# Mutating a nanobody against a pentapeptide repeat protein

The target was a pentapeptide repeat protein from Microseira wollei, possibly a single domain of it.

Target sequence: MLNNADLRNAQLDGVKLVIADLSNADLTHASWRKAKLMGAILRDSNLSGADLSYADLSDADLRNAKLVGAKLVGANLSAADLSGADLSGANLEGAELSDAKL

Starting nanobody, numbered sequentially along the chain: QVQLQESGGGLVAAGGSLRLSCAASGNISSIYSMGWYRQAPGKERELVASIMSDGSTNYADSVKGRFTISRDNAKNTVYLAMASLKPEDTAVYYCAALVLEGPRGGGRIGRASNYWGQGTQVTVSS

Modelled complex:
């Protein structure tokens, strides 16, 4: 369980945390390039400044997540729930957002 | 398509002030947020400040209390007032817009697009 975890600045490129519970985690400036996060629970997490480029976040629960300035280049956010999320300043170039909720 | 035009960069002594402007044109109705990034030599581009259409703002910790982002909705222009400038603020500053477009009737996102200005150099001498 990684809910409420402090993972600020963590180097987690390529990790597999499918359906992992990361709710309320502090992930600011963490690196998650190419991570496998399909169905991950990221409710109320802080991903501000995180690098999620090319990560697979399909079906992730990102409700109320902070993604301020996050890099989401090429990320897969298909069917992710972004209701209440803050995407201010995020870079979503090339991201897949089919059926994502906001 | 959204076009972004920055102005206001330049050379300034430490402790000085500058005001950057960014005018948006084109299909601006779908803009979710506008803001400023900067990129110093040898460093990654980082968010400096952002402003949403409802006026809410975010700032990088390194600039809080010194920089202010604001928006003139009548002119579709976003400003960055930079005070108490330090040599570490030296960078190319980019205006950015995030556009989110959804299918009809749902609040769903169908497409996201990021737009960038050409960049304006800010140089702070010690």
């Amino acid at each position: 369980m990684l809910n409420n975890a402090d993972l600020r600045n963590a180097q987690l490129d390529g990790v597999k945390l499918v359906i992992a519970d990361l709710s309320n985690a502090d992930l600011t400036h963490a690196s998650w390039r190419k991570a496998k996060l399909m169905g991950a629970i990221l409710r109320d997490s802080n991903l501000s400044g995180a690098d999620l480029s090319y990560a697979d976040l399909s079906d992730a629960d990102l409700r109320n997540a902070k993604l301020v300035g996050a890099k989401l280049v090429g990320a897969n956010l298909s069917a992710a729930d972004l209701s209440g999320a803050d995407l201010s300043g995020a870079n979503l170039e090339g991201a897949e957002l089919s059926d994502a909720k906001l | 398509q959204v076009q972004l035009q920055e102005s206001g960069g330049g050379l300034v002594a430490a402790g000085g002030s500058l005001r950057l402007s960014c005018a948006a044109s084109g299909n601006i109705s779908s803009i979710y947020s506008m803001g400023w990034y900067r990129q110093a030599p040898g460093k990654e581009r980082e968010l400096v400040a952002s402003i949403m259409s409802d006026g809410s703002t975010n700032y990088a910790d390194s600039v809080k209390g010194r920089f202010t982002i604001s928006r003139d909705n009548a002119k579709n222009t976003v400003y960055l007032a930079m005070a108490s400038l330090k040599p570490e603020d030296t960078a190319v500053y980019y205006c950015a817009a995030l556009v989110l477009e959804g299918p009809r009737g749902g609040g769903r996102i169908g497409r996201a697009s990021n737009y960038w200005g050409q960049g304006t150099q800010v140089t702070v001498s010690s």

All structures and effects on binding below were computed, so they are plausible estimates rather than measurements.

## Round 1: L98V

With L98V in place, the target was predicted to be engaged less well than by the parent, the starting nanobody. In CDR3, L98 had rested against target L87 and L92, whereas the mutant could not be placed reliably. Valine is a carbon shorter and may not have reached those leucines. The mutation was dropped.

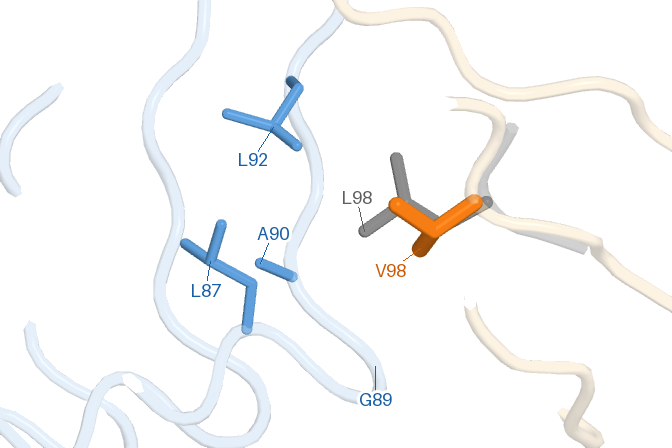
L98V near target L87 and L92, with the old side chain gray, the new one orange and target residues blue. Dashes in these pictures mark polar contacts in a single prediction; only those that persist from model to model count as bonds in the text.

## Round 2: Y32F

Carrying Y32F, the binder was predicted to bind far worse than the parent. Y32 in CDR1 had hydrogen-bonded to the backbone of target L87 and lain against target L87 and L102. No dependable complex emerged with phenylalanine, which keeps the ring but lacks the hydroxyl, suggesting that the hydrogen bond mattered. Y32 stayed.

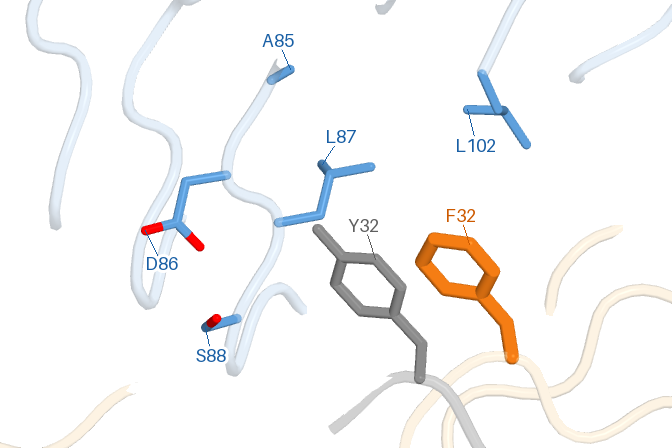
Y32F with target A85, L87 and L102.

## Round 3: N58W

For N58W, binding was expected to stay about level with the parent. Both side chains at this CDR2 position leaned on target V68, so the larger ring found no new partner, while binder S50 lost its contact with target S88. The mutation was not kept.

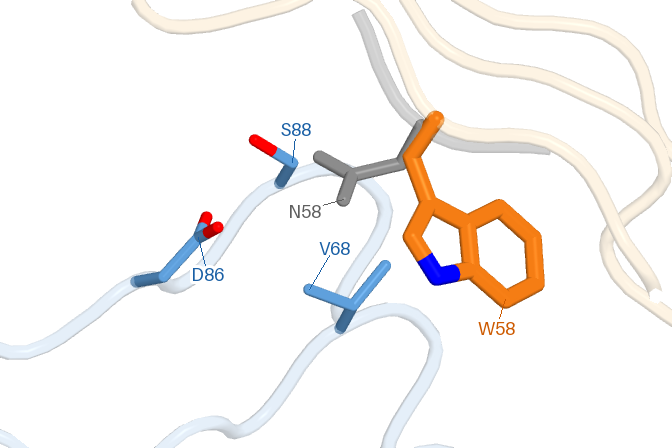
N58W with target V68, D86 and S88.

## Round 4: M52N

It seemed that M52N left predicted affinity roughly where it was. In CDR2, methionine's packing against target S88 gave way to a hydrogen bond from asparagine to the same serine, apparently an even trade. The parent was unchanged.

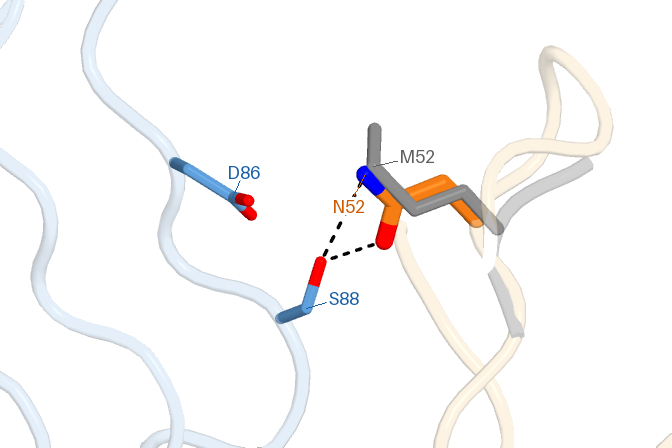
M52N beside target D86 and S88.

## Round 5: M52N+S56R+L100I

Note on M52N+S56R+L100I: predicted binding went up. In CDR2, N52 now only grazed target S88, and R56 brought a positive charge to the edge of target D86, where serine had made no lasting contact. In CDR3, L100 had merely brushed target L87, L92 and L102, whereas I100 settled against target L102.

Elsewhere, binder Y32 gained contact with target S88 and binder I109 with target K101, although binder E44 came near the like-charged target D51. Firmer hydrophobic packing and the new positive charge may both have helped, but neither was tested alone. This variant became the parent.

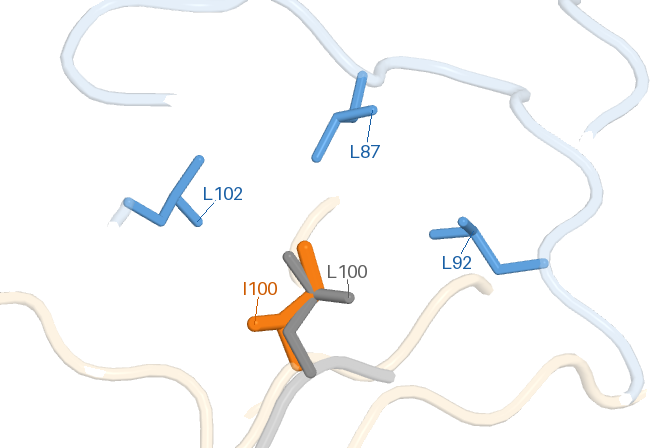
L100I with target L87, L92 and L102.

## Round 6: N58W

With N58W in the new parent, modelled engagement of the target was about the same. Tryptophan again sat against target V68, as asparagine had. Binder E44 was no longer close to target D51, but this brought no evident benefit, and N58 was retained.

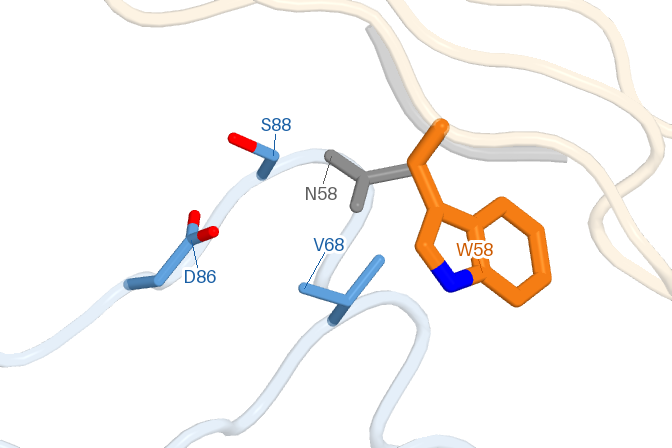
N58W alongside target V68, D86 and S88.

## Round 7: N114D

Carrying N114D, the binder was expected to bind much more weakly than the parent. N114 in CDR3 had hydrogen-bonded to the backbone of target A90, L92 and E93 and nestled against target N91 and E93. The mutant's placement was uncertain. Aspartate has nearly the same shape, but it cannot donate hydrogen bonds to backbone carbonyls and would put a negative charge beside target E93. Either could explain the loss, and the mutation was discarded.

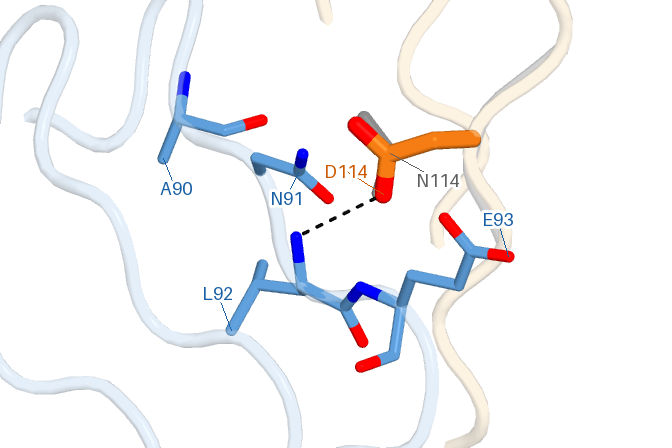
N114D with target A90, N91, L92 and E93.

## Round 8: G102M

With G102M, binding was expected to increase relative to the parent. The CDR3 glycine had made no consistent contact, while methionine reached target L102, the last residue of the chain. Covering more of that leucine with a flexible hydrophobic side chain plausibly outweighed the loss of binder Y32's contact with target S88 and binder I109's with target K101. G102M was carried forward.

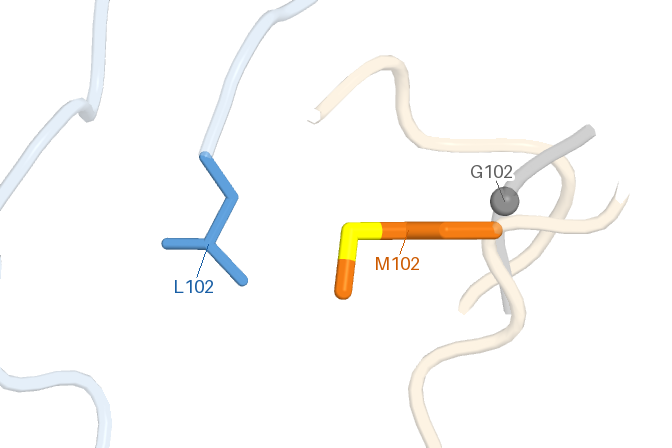
G102M next to target L102.

## Round 9: S33N+L98V+I109A

S33N+L98V+I109A appeared to leave predicted affinity far lower, with no trustworthy binding arrangement. S33 in CDR1 had touched target S88 and hydrogen-bonded to the backbone of target G89. In CDR3, L98 had covered target L87 and L92, and I109 target L97, A100 and L102. Shortening both probably thinned the hydrophobic contact, but only L98V had been tried alone. None of the mutations was kept.

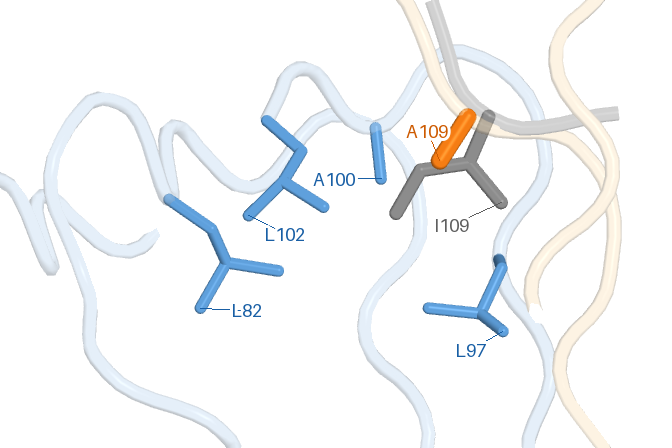
I109A near target L97, A100 and L102, with the variant laid onto the earlier design's pose.

## Round 10: S50G+R56T+L98D

Note on S50G+R56T+L98D: computed binding fell sharply, and no convincing complex formed. S50 in CDR2 had only skimmed target S88 and G89, but binder R56 by now formed a salt bridge with target D86, which threonine cannot make. Aspartate at binder position 98 would also place a charge against target L87 and L92. The individual costs could not be separated, and the parent stood.

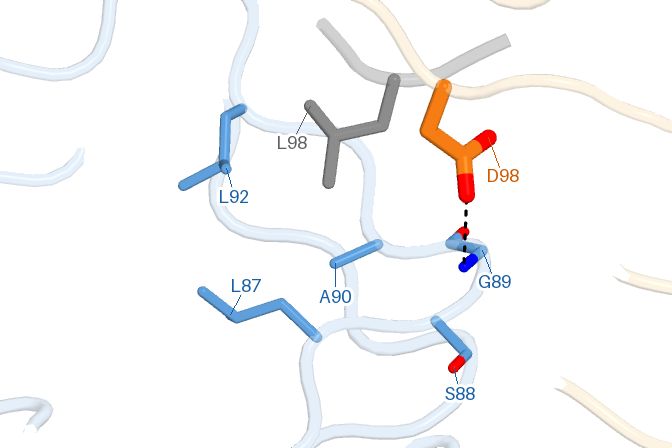
L98D with target L87, G89 and L92.

## Round 11: S33Q+S50Y+N114W

With S33Q+S50Y+N114W in place, predicted engagement was far poorer than the parent's, and the binder had no well-defined position. Binder S33 and S50 had lain by target S88 and G89, and binder N114 had bonded to the backbone of target A90, L92 and E93. Every replacement was larger, so crowding against the target's backbone was a plausible cause. The set was rejected.

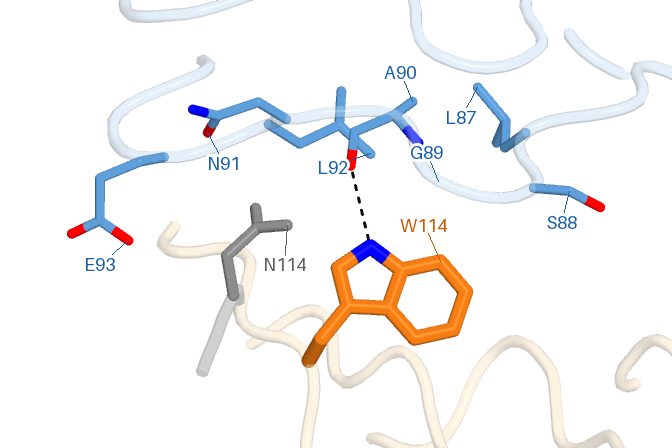
N114W with target A90, N91, L92 and E93.

## Round 12: I109F

Carrying I109F, the binder was modelled as binding far worse than the parent. Binder I109 had fitted against target L97, A100 and L102 and paired backbone to backbone with target A100, but phenylalanine held no stable contact. Binder I100 also lost its packing on target L102, and binder G107 its backbone hydrogen bond to that residue. The ring probably did not fit and displaced this part of CDR3. I109 stayed.

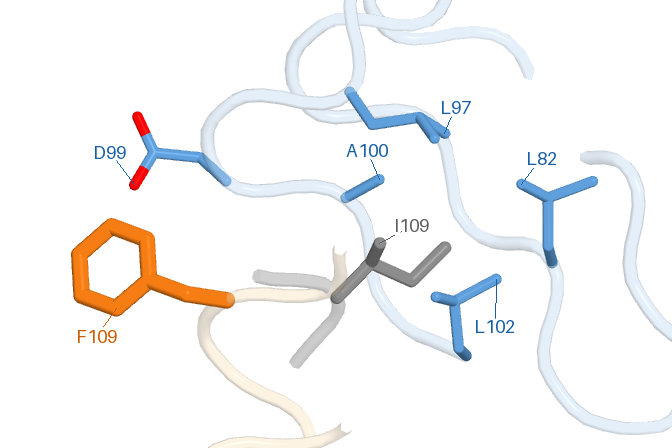
I109F with target L97, A100 and L102.

## Round 13: R108G

For R108G, binding was expected to drop steeply relative to the parent. The CDR3 arginine had only lightly touched target D99, A100 and K101, and glycine gained backbone hydrogen bonding to target D99. However, contacts were lost between binder G107 and target L102, binder I109 and target L97, and binder L47 and target V68. Glycine's flexibility may have let the loop shift at its neighbours' expense. It was not adopted.

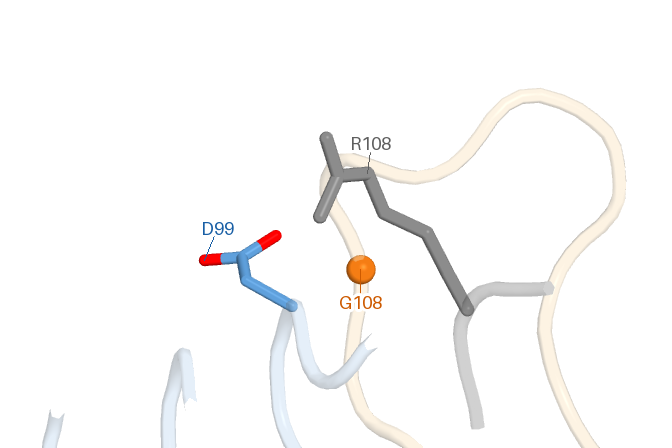
R108G by target D99, with the old binder laid onto the new pose.

## Round 14: L98G+I100L+G106R

L98G+I100L+G106R seemed to leave predicted affinity much lower, with the complex unresolved. These CDR3 mutations removed the side chain covering target L87 and L92, reverted the isoleucine on target L102, and put arginine where glycine had just grazed the positively charged target K101. Losing binder L98 fitted the earlier pattern, though the other mutations may have contributed. The parent was retained.

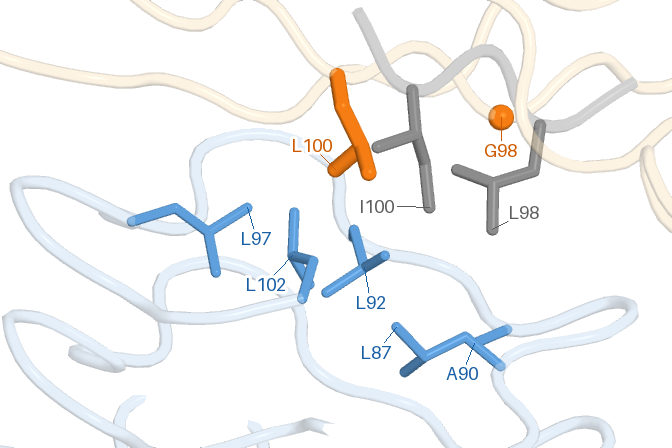
I100L and L98G with target L87, L92, L97 and L102.

## Round 15: R108Y

Note on R108Y: predicted binding rose. Where binder R108 had made only glancing contact with target D99, A100 and K101, tyrosine lay against target D99 and K101. Its ring probably offered a broad packing surface without repelling the lysine, while restraining the loop more than glycine had. This variant became the parent.

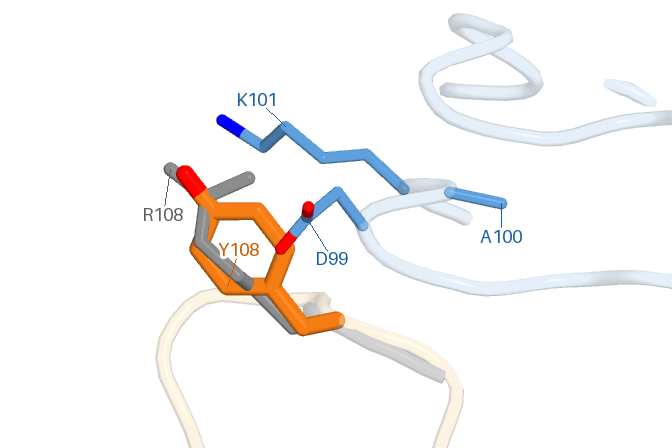
R108Y with target D99, A100 and K101.

## Round 16: Y32F+S33M+A112T

With Y32F+S33M+A112T in place, the target was predicted to be engaged far less well, and no reliable placement was found. Binder Y32 had been hydrogen-bonding to the backbone of target A85 and L87, binder S33 to that of target G89, and A112 in CDR3 had touched target L92. Both CDR1 hydroxyls were removed, and threonine added bulk. Y32F alone had been very costly earlier, so the other mutations could not be judged. All were dropped.

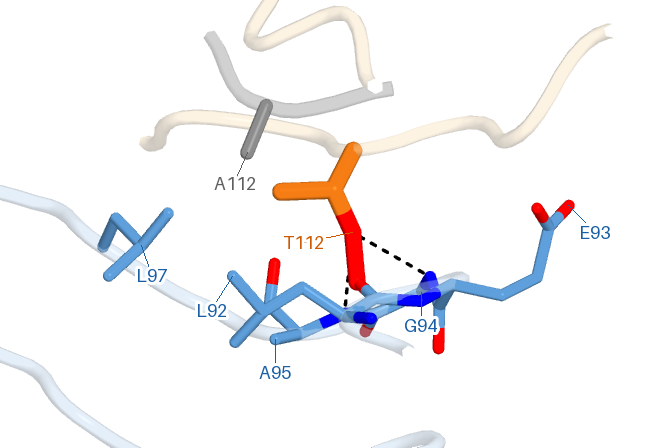
A112T with target L92, E93 and L97.

## Round 17: M102Q+R104T+I109L

Carrying M102Q+R104T+I109L, the binder was expected to bind far worse than the parent. In CDR3, the polar Q102 scarcely reached target L102, which methionine had covered, and T104 lost the salt bridge from binder R104 to target D99. Binder L109 preserved isoleucine's contacts and also rested on target A100. The contacts therefore pointed toward M102Q and R104T, though neither was isolated. The parent stood.

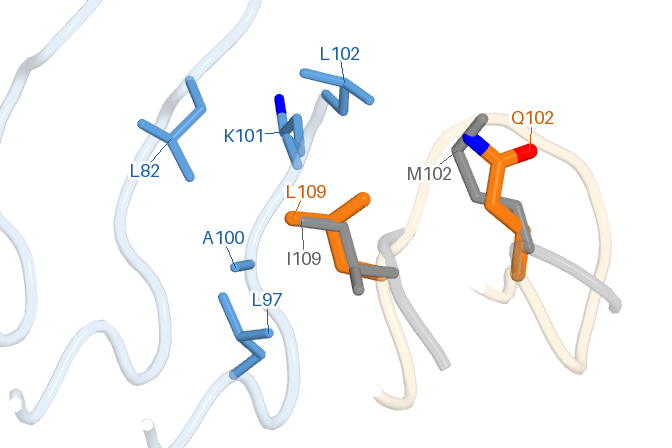
I109L and M102Q with target L97, A100 and L102.

## Round 18: Y32V

With Y32V, binding was expected to decrease greatly relative to the parent, and no credible complex was obtained. Valine lacks both the ring that had lain on target L87 and the hydroxyl suited to bonding with the backbone of target A85 and L87. Together with Y32F, this suggested that hydrophobicity alone was insufficient here. Y32 was kept.

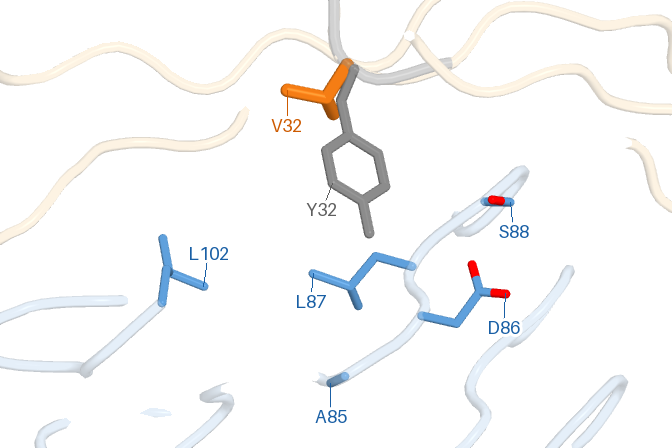
Y32V with target A85, L87 and L102.

## The final design

The best design came from round 15 and carried M52N+S56R+L100I+G102M+R108Y. It was predicted to bind far better than the starting nanobody, with a confidently modelled interface.

Final sequence: QVQLQESGGGLVAAGGSLRLSCAASGNISSIYSMGWYRQAPGKERELVASINSDGRTNYADSVKGRFTISRDNAKNTVYLAMASLKPEDTAVYYCAALVIEMPRGGGYIGRASNYWGQGTQVTVSS

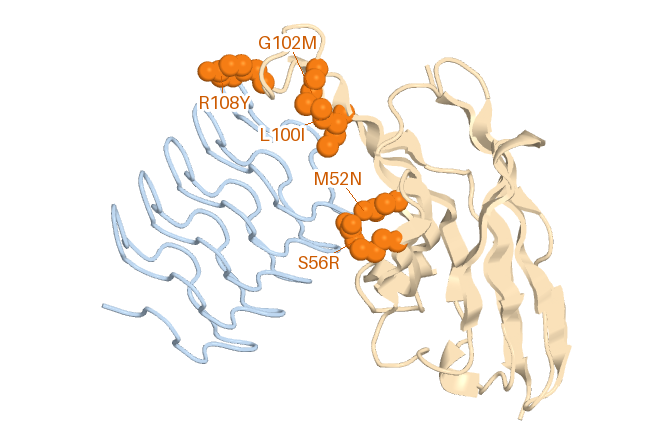
The final complex, with the target pale blue, the binder pale orange and side chains that differ from the start as orange spheres.

## What this target wants from a binder

The predictions favored precise hydrogen-bonding partners for the backbone of the target's loops: binder Y32 for target A85 and L87, and binder N114 for target A90, L92 and E93. Binder S33 and framework Y37 bonded to target G89, though neither was varied alone.

They also favored aliphatic side chains of the right size over the target's leucines, with binder L98 on target L87 and L92, I109 on target L97 and L102, and I100 and M102 on target L102. Tyrosine at binder position 108 suited target D99 and K101. Salt bridges from binder R56, R104 and E44 to target D86, D99 and K71, respectively, accompanied this core, but their separate worth was untested. Binder positions 52 and 58 tolerated the substitutions tried.

The changes to avoid, as modelled, were removing the hydroxyl of binder Y32, making position 114 acidic, shortening L98, putting an aromatic ring at 109 and placing glycine at 108.